# Shaping a nanobody against a bacterial peroxidase

The target is a bacterial peroxidase, or possibly one domain of it: MLAVAKDYRSATITPSEKVMLYYAEKLTTEPASIKERDIGALRKAGFSDRDIFDINQIAAYFNYVNRIADGLGVQLES

The starting binder is a nanobody of 126 residues: QVQLVESGGGLVQAGGSLRLSCAVSGRISSDYDGGWFRQAPGKEREFVATIPSTFDPALYADSVKGRFTISRDTAKNMVFLQMNSLKIEDTALYYCAVDSDGVKGRADDTGSYDYWGQGTQVTVSS

The predicted pose of the binder on its target:
């Protein structure tokens, strides 16, 4: 999950990176509420269609791993 | 069908401040992204700032970061640009712009905005 990369100890987070992290967080916690406007925000921040696809895939992969671990009672490193 | 009217431009000394206002009217929901662009004589229209209707942060051109602040008043359907520490190179005609559905494209691409105002002149003197 991109939450692992969203370490509060990060020195600098640019506005475009914040947009990406907000999207990843929303996809993690309330995926059913994702709307086209969320993609629009990524476009506004300068992410290409390729970037948006990659962001979606990476976030979804971490959610997949987290759900498997949680569902089987295995702790994930954070 | 959507009209944008800018105000607040004028002549100001370098180092001074101005606040631009953009009144958004017509058949438009509150879900638009607002923006400011500027154009100096002989130059292309240049991105200044954009503010989404979502909780995502506003975006700024590098040349104005830390000096300019975009904001909006959703109840009054207004977009603002607070300009501080003004420089001579900030002299330009400032345009308000709107992306009515917030999904069109990059913040710095004029094609991302479907409605435009006529502009308000900002002139910064030494």
């Amino acid at each position: 999950m991109l939450a692992v990369a969203k370490d509060y100890r990060s020195a600098t987070i640019t506005p475009s990176e914040k947009v990406m992290l907000y999207y990843a967080e929303k996809l993690t916690t309330e995926p059913a509420s994702i709307k086209e406007r969320d993609i629009g925000a990524l476009r506004k921040a300068g992410f290409s269609d390729r970037d948006i696809f990659d962001i979606n895939q990476i976030a979804a992969y971490f959610n997949y791993v987290n759900r498997i671990a949680d569902g089987l009672g295995v702790q994930l490193e954070s | 069908q959507v009209q944008l009217v800018e105000s607040g431009g004028g002549l100001v000394q370098a180092g001074g401040s101005l606040r631009l206002s953009c009144a958004v009217s017509g058949r438009i929901s509150s879900d638009y992204d607002g923006g400011w662009f500027r154009q100096a004589p002989g130059k292309e229209r240049e991105f200044v700032a954009t503010i989404p209707s979502t909780f995502d942060p506003a975006l700024y051109a590098d040349s104005v970061k830390g000096r300019f602040t975009i904001s909006r008043d959703t109840a009054k359907n207004m977009v603002f640009l607070q300009m501080n520490s003004l420089k001579i190179e900030d002299t330009a005609l400032y345009y308000c712009a709107v992306d009515s559905d917030g999904v069109k494209g990059r913040a710095d691409d004029t094609g991302s905005y479907d409605y435009w105002g006529q502009g308000t002149q900002v002139t910064v003197s030494s």

The site spans two helical stretches of the target. One offers Pro15, Val19, Tyr22 and Tyr23, with Lys18 and Lys26 alongside. The other mixes charged Glu36, Arg37, Asp38, Arg43 and Lys44 with small Gly40, Ala41 and Ala45, and ends at Gly46 in a loop.

Every structure and outcome here is computed, and none rests on a binding measurement. Each candidate is compared with the parent sequence, the best design up to that point. Numbering runs sequentially along each chain and follows no antibody scheme.

## 1. What does T54S/D56N do in CDR2?

The modelled interface improves, and this candidate becomes the parent sequence. Binder Thr54 only grazes target Arg37, and serine finds no steady partner. Asn56 rests against target Val19 as aspartate did, while binder Phe55 gains target Tyr22. Removing a charge beside nonpolar surface may help, but the mutations' effects cannot be separated.

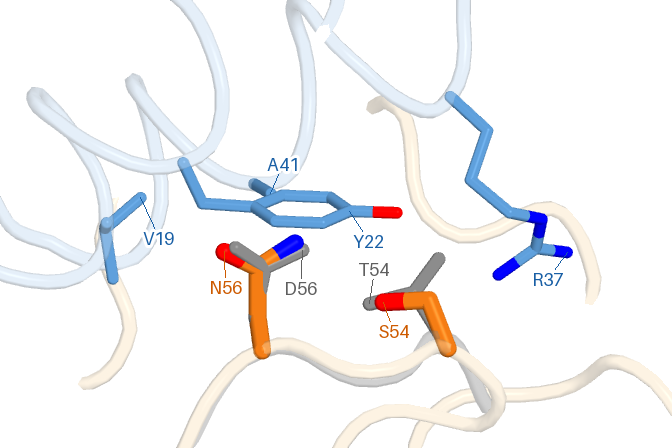
T54S/D56N near target Val19, Tyr22, Arg37 and Ala41, with old side chains gray, new ones orange and target residues blue. These views use one predicted model apiece and draw its polar contacts as dashes; the text follows the consensus of the predictions, so the two can differ.

## 2. How does R106G fare in CDR3?

It is a far poorer predicted binder, with no reliable placement on the target. The parent's Arg106 lies against target Gly46 and hydrogen-bonds to its backbone. Glycine removes that side chain and may also loosen the loop.

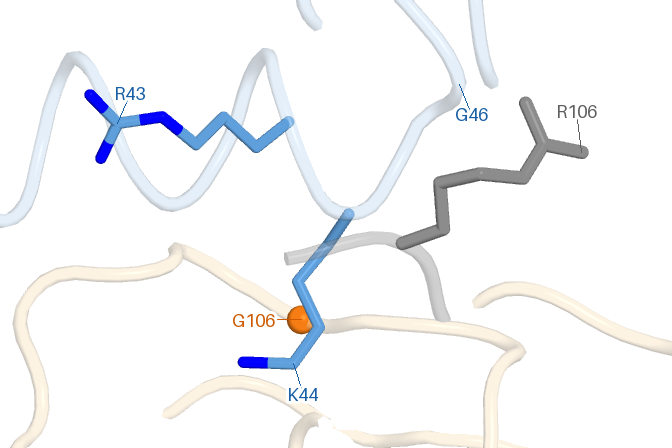
R106G laid onto the parent's pose, near target Arg43, Lys44 and Gly46.

## 3. What follows from P57L in CDR2?

This mutation is computed to be favorable and is carried forward. Proline touches target Pro15 and Val19, whereas leucine reaches Lys18, Val19 and Tyr22, plausibly covering this largely nonpolar patch better. Binder Ser54 now hydrogen-bonds to target Asp38 and the Arg37 backbone, although binder Asp33 loses its salt bridge to Arg37.

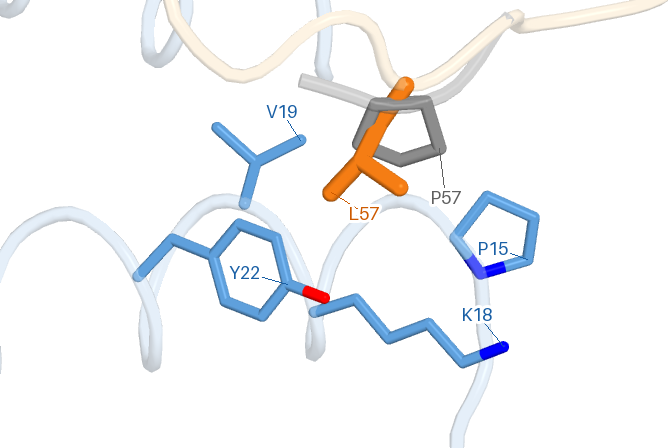
P57L beside target Pro15, Lys18, Val19 and Tyr22.

## 4. And S53Y/F55M in the same loop?

The modelled interface deteriorates, so the parent sequence stays. Binder Tyr53 loses serine's hydrogen bond to target Arg37. Phe55 spans both helical stretches, but methionine keeps only target Val19, Tyr22 and Tyr23, giving up Lys26, Asp38 and Ala41. Either loss could be responsible.

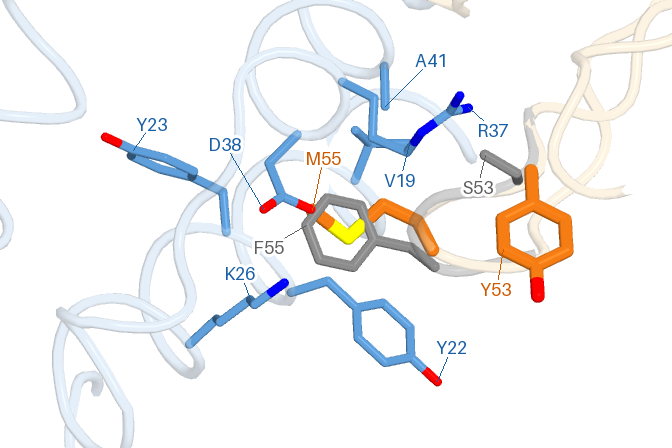
S53Y/F55M among target Val19, Tyr22, Tyr23, Lys26, Arg37, Asp38 and Ala41.

## 5. Where does D31T/L57I lead?

It gives a better predicted binder and a new parent sequence. Binder Ile57 retains leucine's partners and adds target Pro15, so its branching may suit the patch. In CDR1, Thr31 stays against target Arg37 without the earlier backbone hydrogen bond. Other hydrogen bonds to target Arg37 and Lys44 also disappear, suggesting that packing compensates, though neither mutation is tested alone.

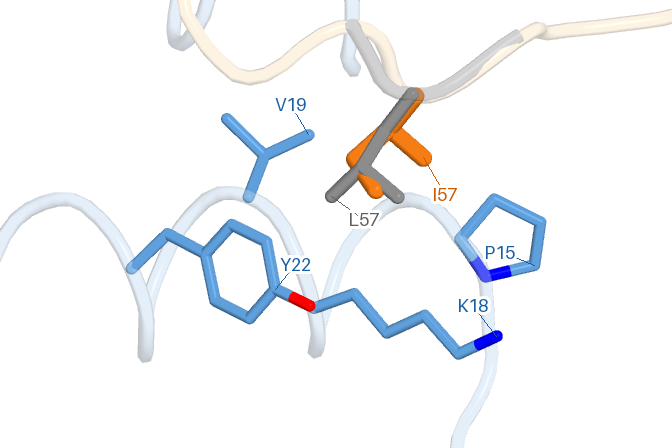
L57I against target Pro15, Lys18, Val19 and Tyr22.

## 6. What comes of the tryptophans in F55W/V103W?

The pair is computed to be unfavorable and is set aside. Binder Trp55 touches the same target residues as phenylalanine, while Trp103 in CDR3 loses valine's contact with target Arg37. Binder Ser54 slips from target Asp38, and Ala107 loses its backbone hydrogen bond to target Lys44. The extra bulk may displace its neighbors.

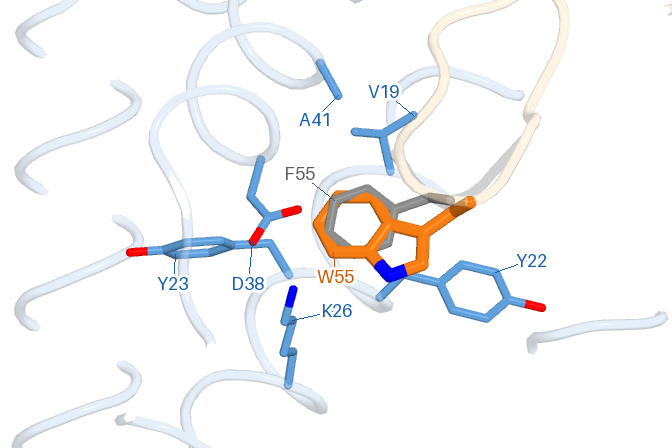
F55W among target Val19, Tyr22, Tyr23, Lys26, Asp38 and Ala41.

## 7. How does the model respond to D33R/P52V?

The combination is predicted to be severely damaging, and no dependable pose emerges. In the parent, binder Asp33 forms a salt bridge with target Lys44, and Pro52 sits against Ala41 and Lys44. Arginine would put positive charge beside that lysine, a likely but unproven cause.

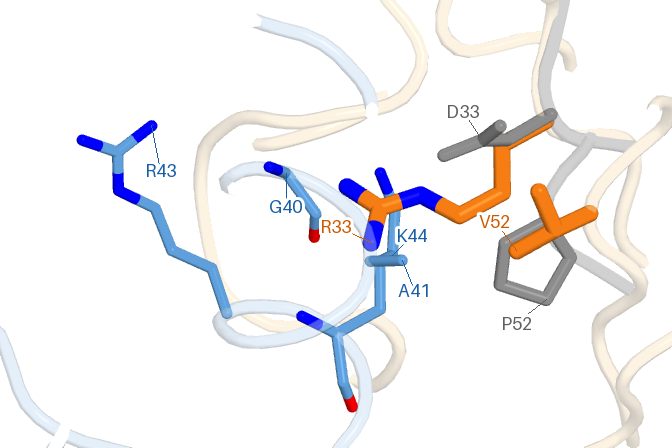
D33R/P52V laid onto the parent's pose, near target Gly40, Ala41, Arg43 and Lys44.

## 8. What happens when G102L/G105Q adds side chains to CDR3?

This candidate is a poorer predicted binder. Both glycines only skim the target, whereas Leu102 meets its Glu36 and Arg37, and Gln105 hydrogen-bonds to its Arg43. However, binder Thr31, Leu59 and Val103 lose target Arg37, Pro15 and Glu36, respectively. The new contacts may come at the price of the loops' fit.

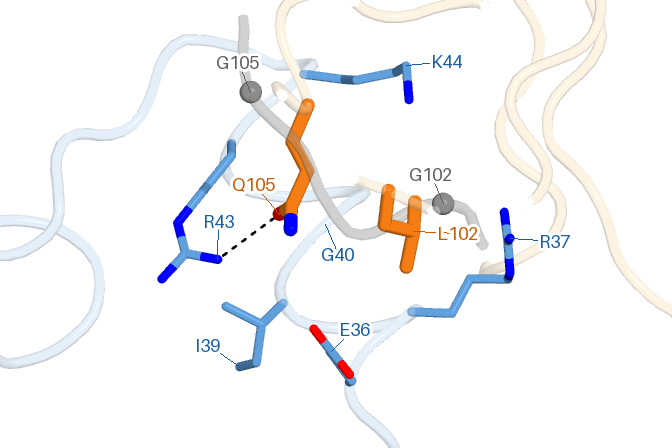
G102L/G105Q near target Glu36, Arg37, Gly40, Arg43 and Lys44.

## 9. What is the effect of P52Y?

The mutation is predicted to be damaging. Tyrosine keeps proline's contacts, adds target Val19 and hydrogen-bonds to the target backbone at Ala41 and Ala45. Yet binder Ser54 loses its bonds to the backbone of target Arg37 and Asp38, which may matter more than the additions.

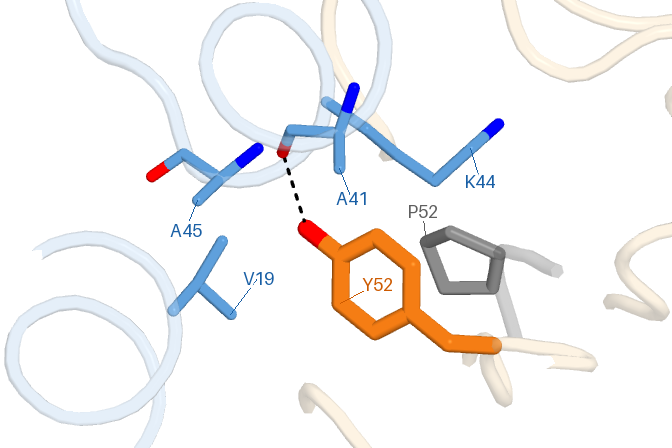
P52Y beside target Val19, Ala41, Lys44 and Ala45.

## 10. How does P52V/L59F compare?

The pair is predicted to be tolerated, with no clear gain, so the parent sequence stands. Binder Val52 preserves proline's contacts. Phe59 keeps leucine's hold on target Pro15, Lys44 and Ala45 and adds Val19, while binder Ser54 loosens from target Asp38. Since valine can be accommodated here, D33R becomes the likelier culprit in candidate 7.

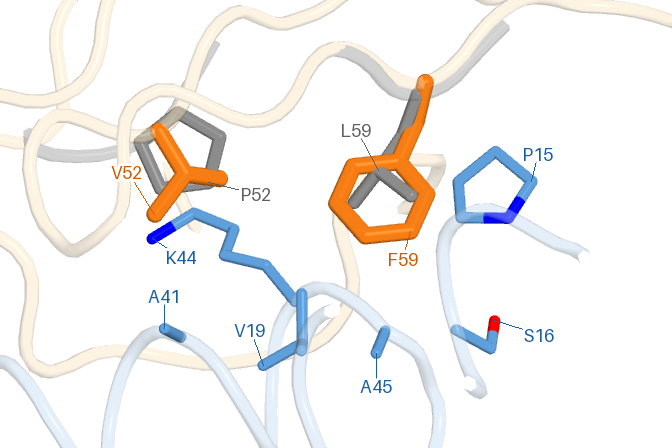
P52V/L59F near target Pro15, Val19, Ala41, Lys44 and Ala45.

## 11. What about S54R/G105Y?

The modelled interface deteriorates sharply, leaving no trustworthy pose. The parent's Ser54 hydrogen-bonds to target Asp38 and the backbone of Arg37 and Asp38, while its Gly105 lies near target Arg43 and Lys44. Either large replacement could crowd the helix.

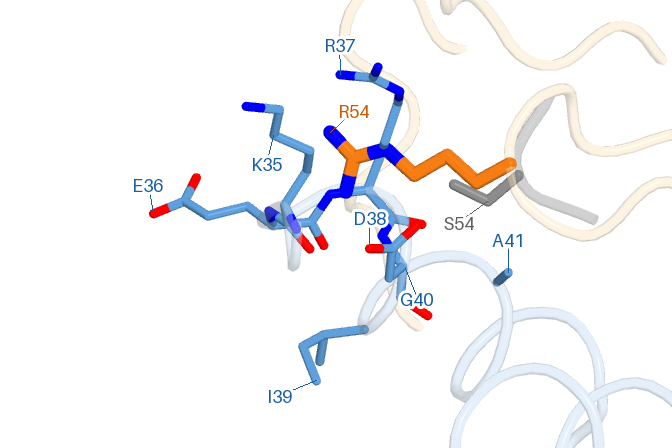
S54R laid onto the parent's pose, near target Glu36, Arg37, Asp38 and Ala41.

## 12. What does P52L/S112T bring?

It yields a much poorer predicted binder. Binder Leu52 still touches target Ala41 and Lys44, and Thr112 in CDR3 brushes Lys44 as serine did. Binder Ser54 loses its bond to the target's Asp38 backbone, but that also happens in candidate 10. The contacts do not explain so large a drop.

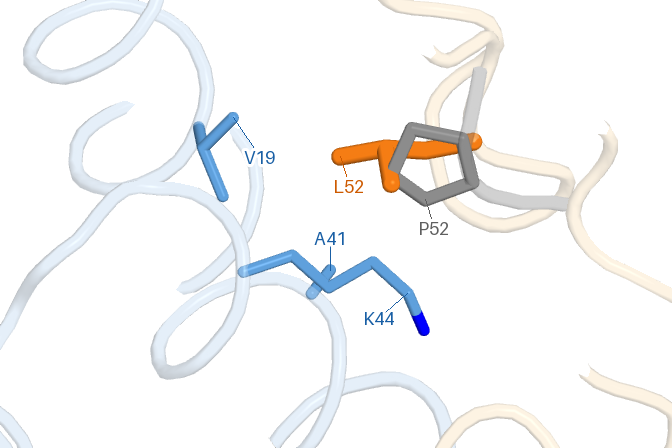
P52L beside target Val19, Ala41 and Lys44.

## 13. How does F55I/D99F turn out?

It is computed to be highly unfavorable, and the binder cannot be placed with confidence. The pair removes both the binder ring that bridges the helical stretches and the salt bridge from Asp99, in CDR3, to target Lys44. Either could account for the result.

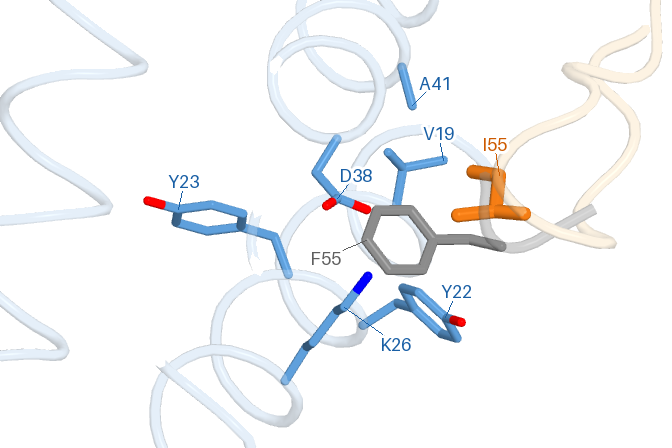
F55I with target Val19, Tyr22, Tyr23, Lys26, Asp38 and Ala41.

## 14. What changes with T31D/K104G?

Predicted binding is essentially unchanged, and the parent sequence is retained. The restored binder Asp31 adds a salt bridge and backbone hydrogen bond to target Arg37, while position 104 stays marginal. Binder Val103 and Ala107 lose backbone bonds to target Arg43 and Lys44, so gains and losses may cancel.

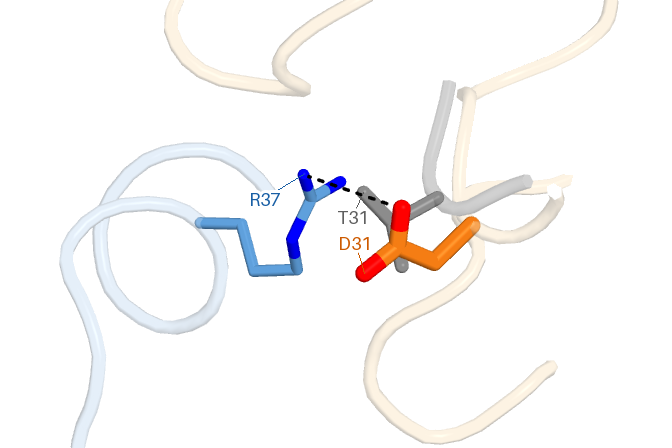
T31D beside target Arg37.

## 15. What does S54L do on its own?

The modelled interface deteriorates greatly. Leucine touches target Arg37 and Asp38 but has no hydroxyl, and serine's hydrogen bonds vanish. Binder Pro52 also loses target Ala41 and Lys44, and Phe55 loses target Tyr23. A small polar side chain seems to let CDR2 sit close.

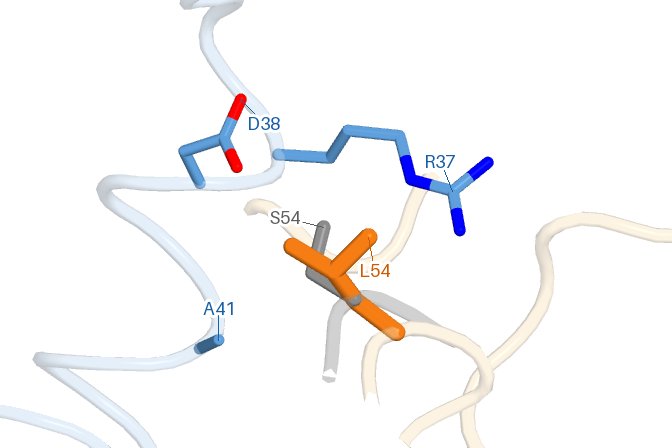
S54L near target Arg37, Asp38 and Ala41.

## 16. And G102N in CDR3?

This mutation is computed to be unfavorable. Asparagine settles against target Arg37, which glycine only skims, while binder Val103 loses that contact. Together with candidate 8, this suggests that a side chain at 102 competes with its neighbor.

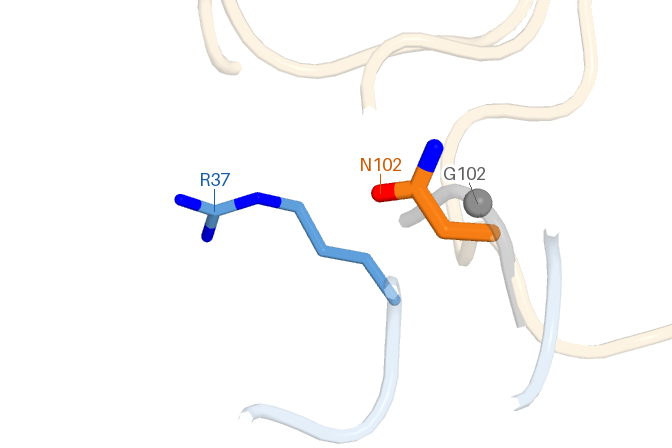
G102N beside target Arg37.

## 17. Where does P52R/G105V leave the design?

It is a far poorer predicted binder, without a credible pose. Binder Arg52 would bring bulk and positive charge to proline's place beside target Lys44, and Val105 could restrict a turn that glycine permits. Their contributions remain unresolved.

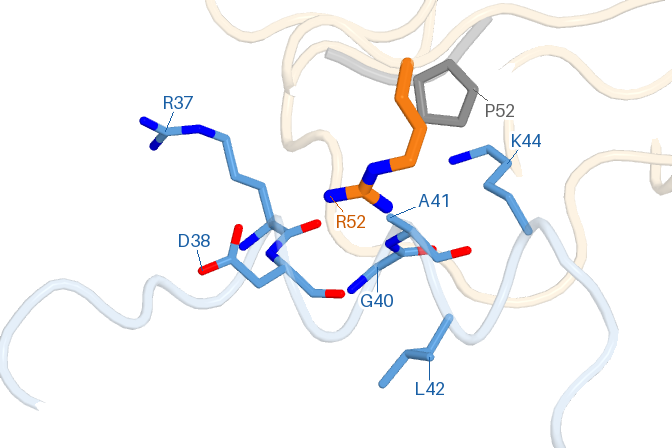
P52R laid onto the parent's pose, near target Arg37, Asp38, Ala41 and Lys44.

## 18. What results from F55V/V103W?

The pair is predicted to be strongly damaging. Binder Val55 loses target Tyr23, Lys26 and Asp38, and Trp103 again misses target Arg37. Binder Ser54 also loses its bonds to target Asp38. Candidate 6 shares V103W and suffers less, suggesting that a large ring serves position 55 better than valine.

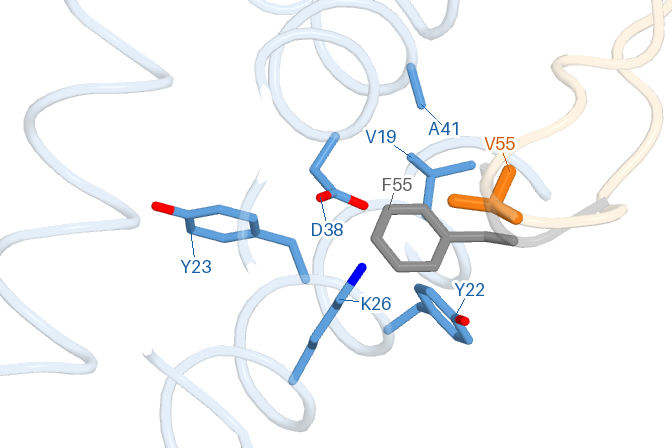
F55V among target Val19, Tyr22, Tyr23, Lys26, Asp38 and Ala41.

## What does this target want?

The best design is candidate 5, carrying D31T/T54S/D56N/P57I relative to the start. It is a far better predicted binder than the starting nanobody, with moderate confidence in its modelled interface.

Its sequence is: QVQLVESGGGLVQAGGSLRLSCAVSGRISSTYDGGWFRQAPGKEREFVATIPSSFNIALYADSVKGRFTISRDTAKNMVFLQMNSLKIEDTALYYCAVDSDGVKGRADDTGSYDYWGQGTQVTVSS

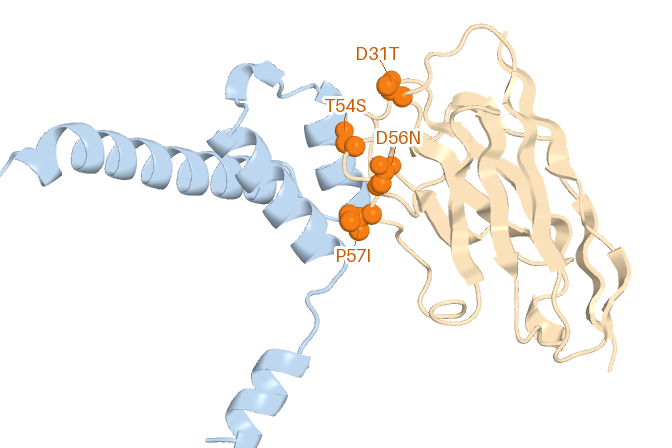
The final complex, with the target pale blue, the binder pale orange and side chains that differ from the start as orange spheres.

In the binder's CDR2, the predictions favor a small hydrogen-bonding serine at 54 for target Arg37 and Asp38, phenylalanine at 55 to bridge the helical stretches, and a branched nonpolar residue at 57 over target Pro15, Val19 and Tyr22. Position 52 suits a compact residue such as proline, and 59 a hydrophobic one.

Around target Lys44, they favor keeping binder Asp33 and Asp99 as salt-bridge partners, supported by Ala107 and Tyr113, although the aspartates are only changed in paired mutations. Binder Val103 holds the edge at target Glu36, Arg37 and Arg43. Arg106 also appears worth keeping, even though its contact is not steady in the final model.

The predictions disfavor bulk at binder positions 52 and 54, side chains at Gly102 and probably Gly105, and probably positive charge facing target Lys44. Added contacts offer little predicted benefit when they displace the ones already holding the loops in place.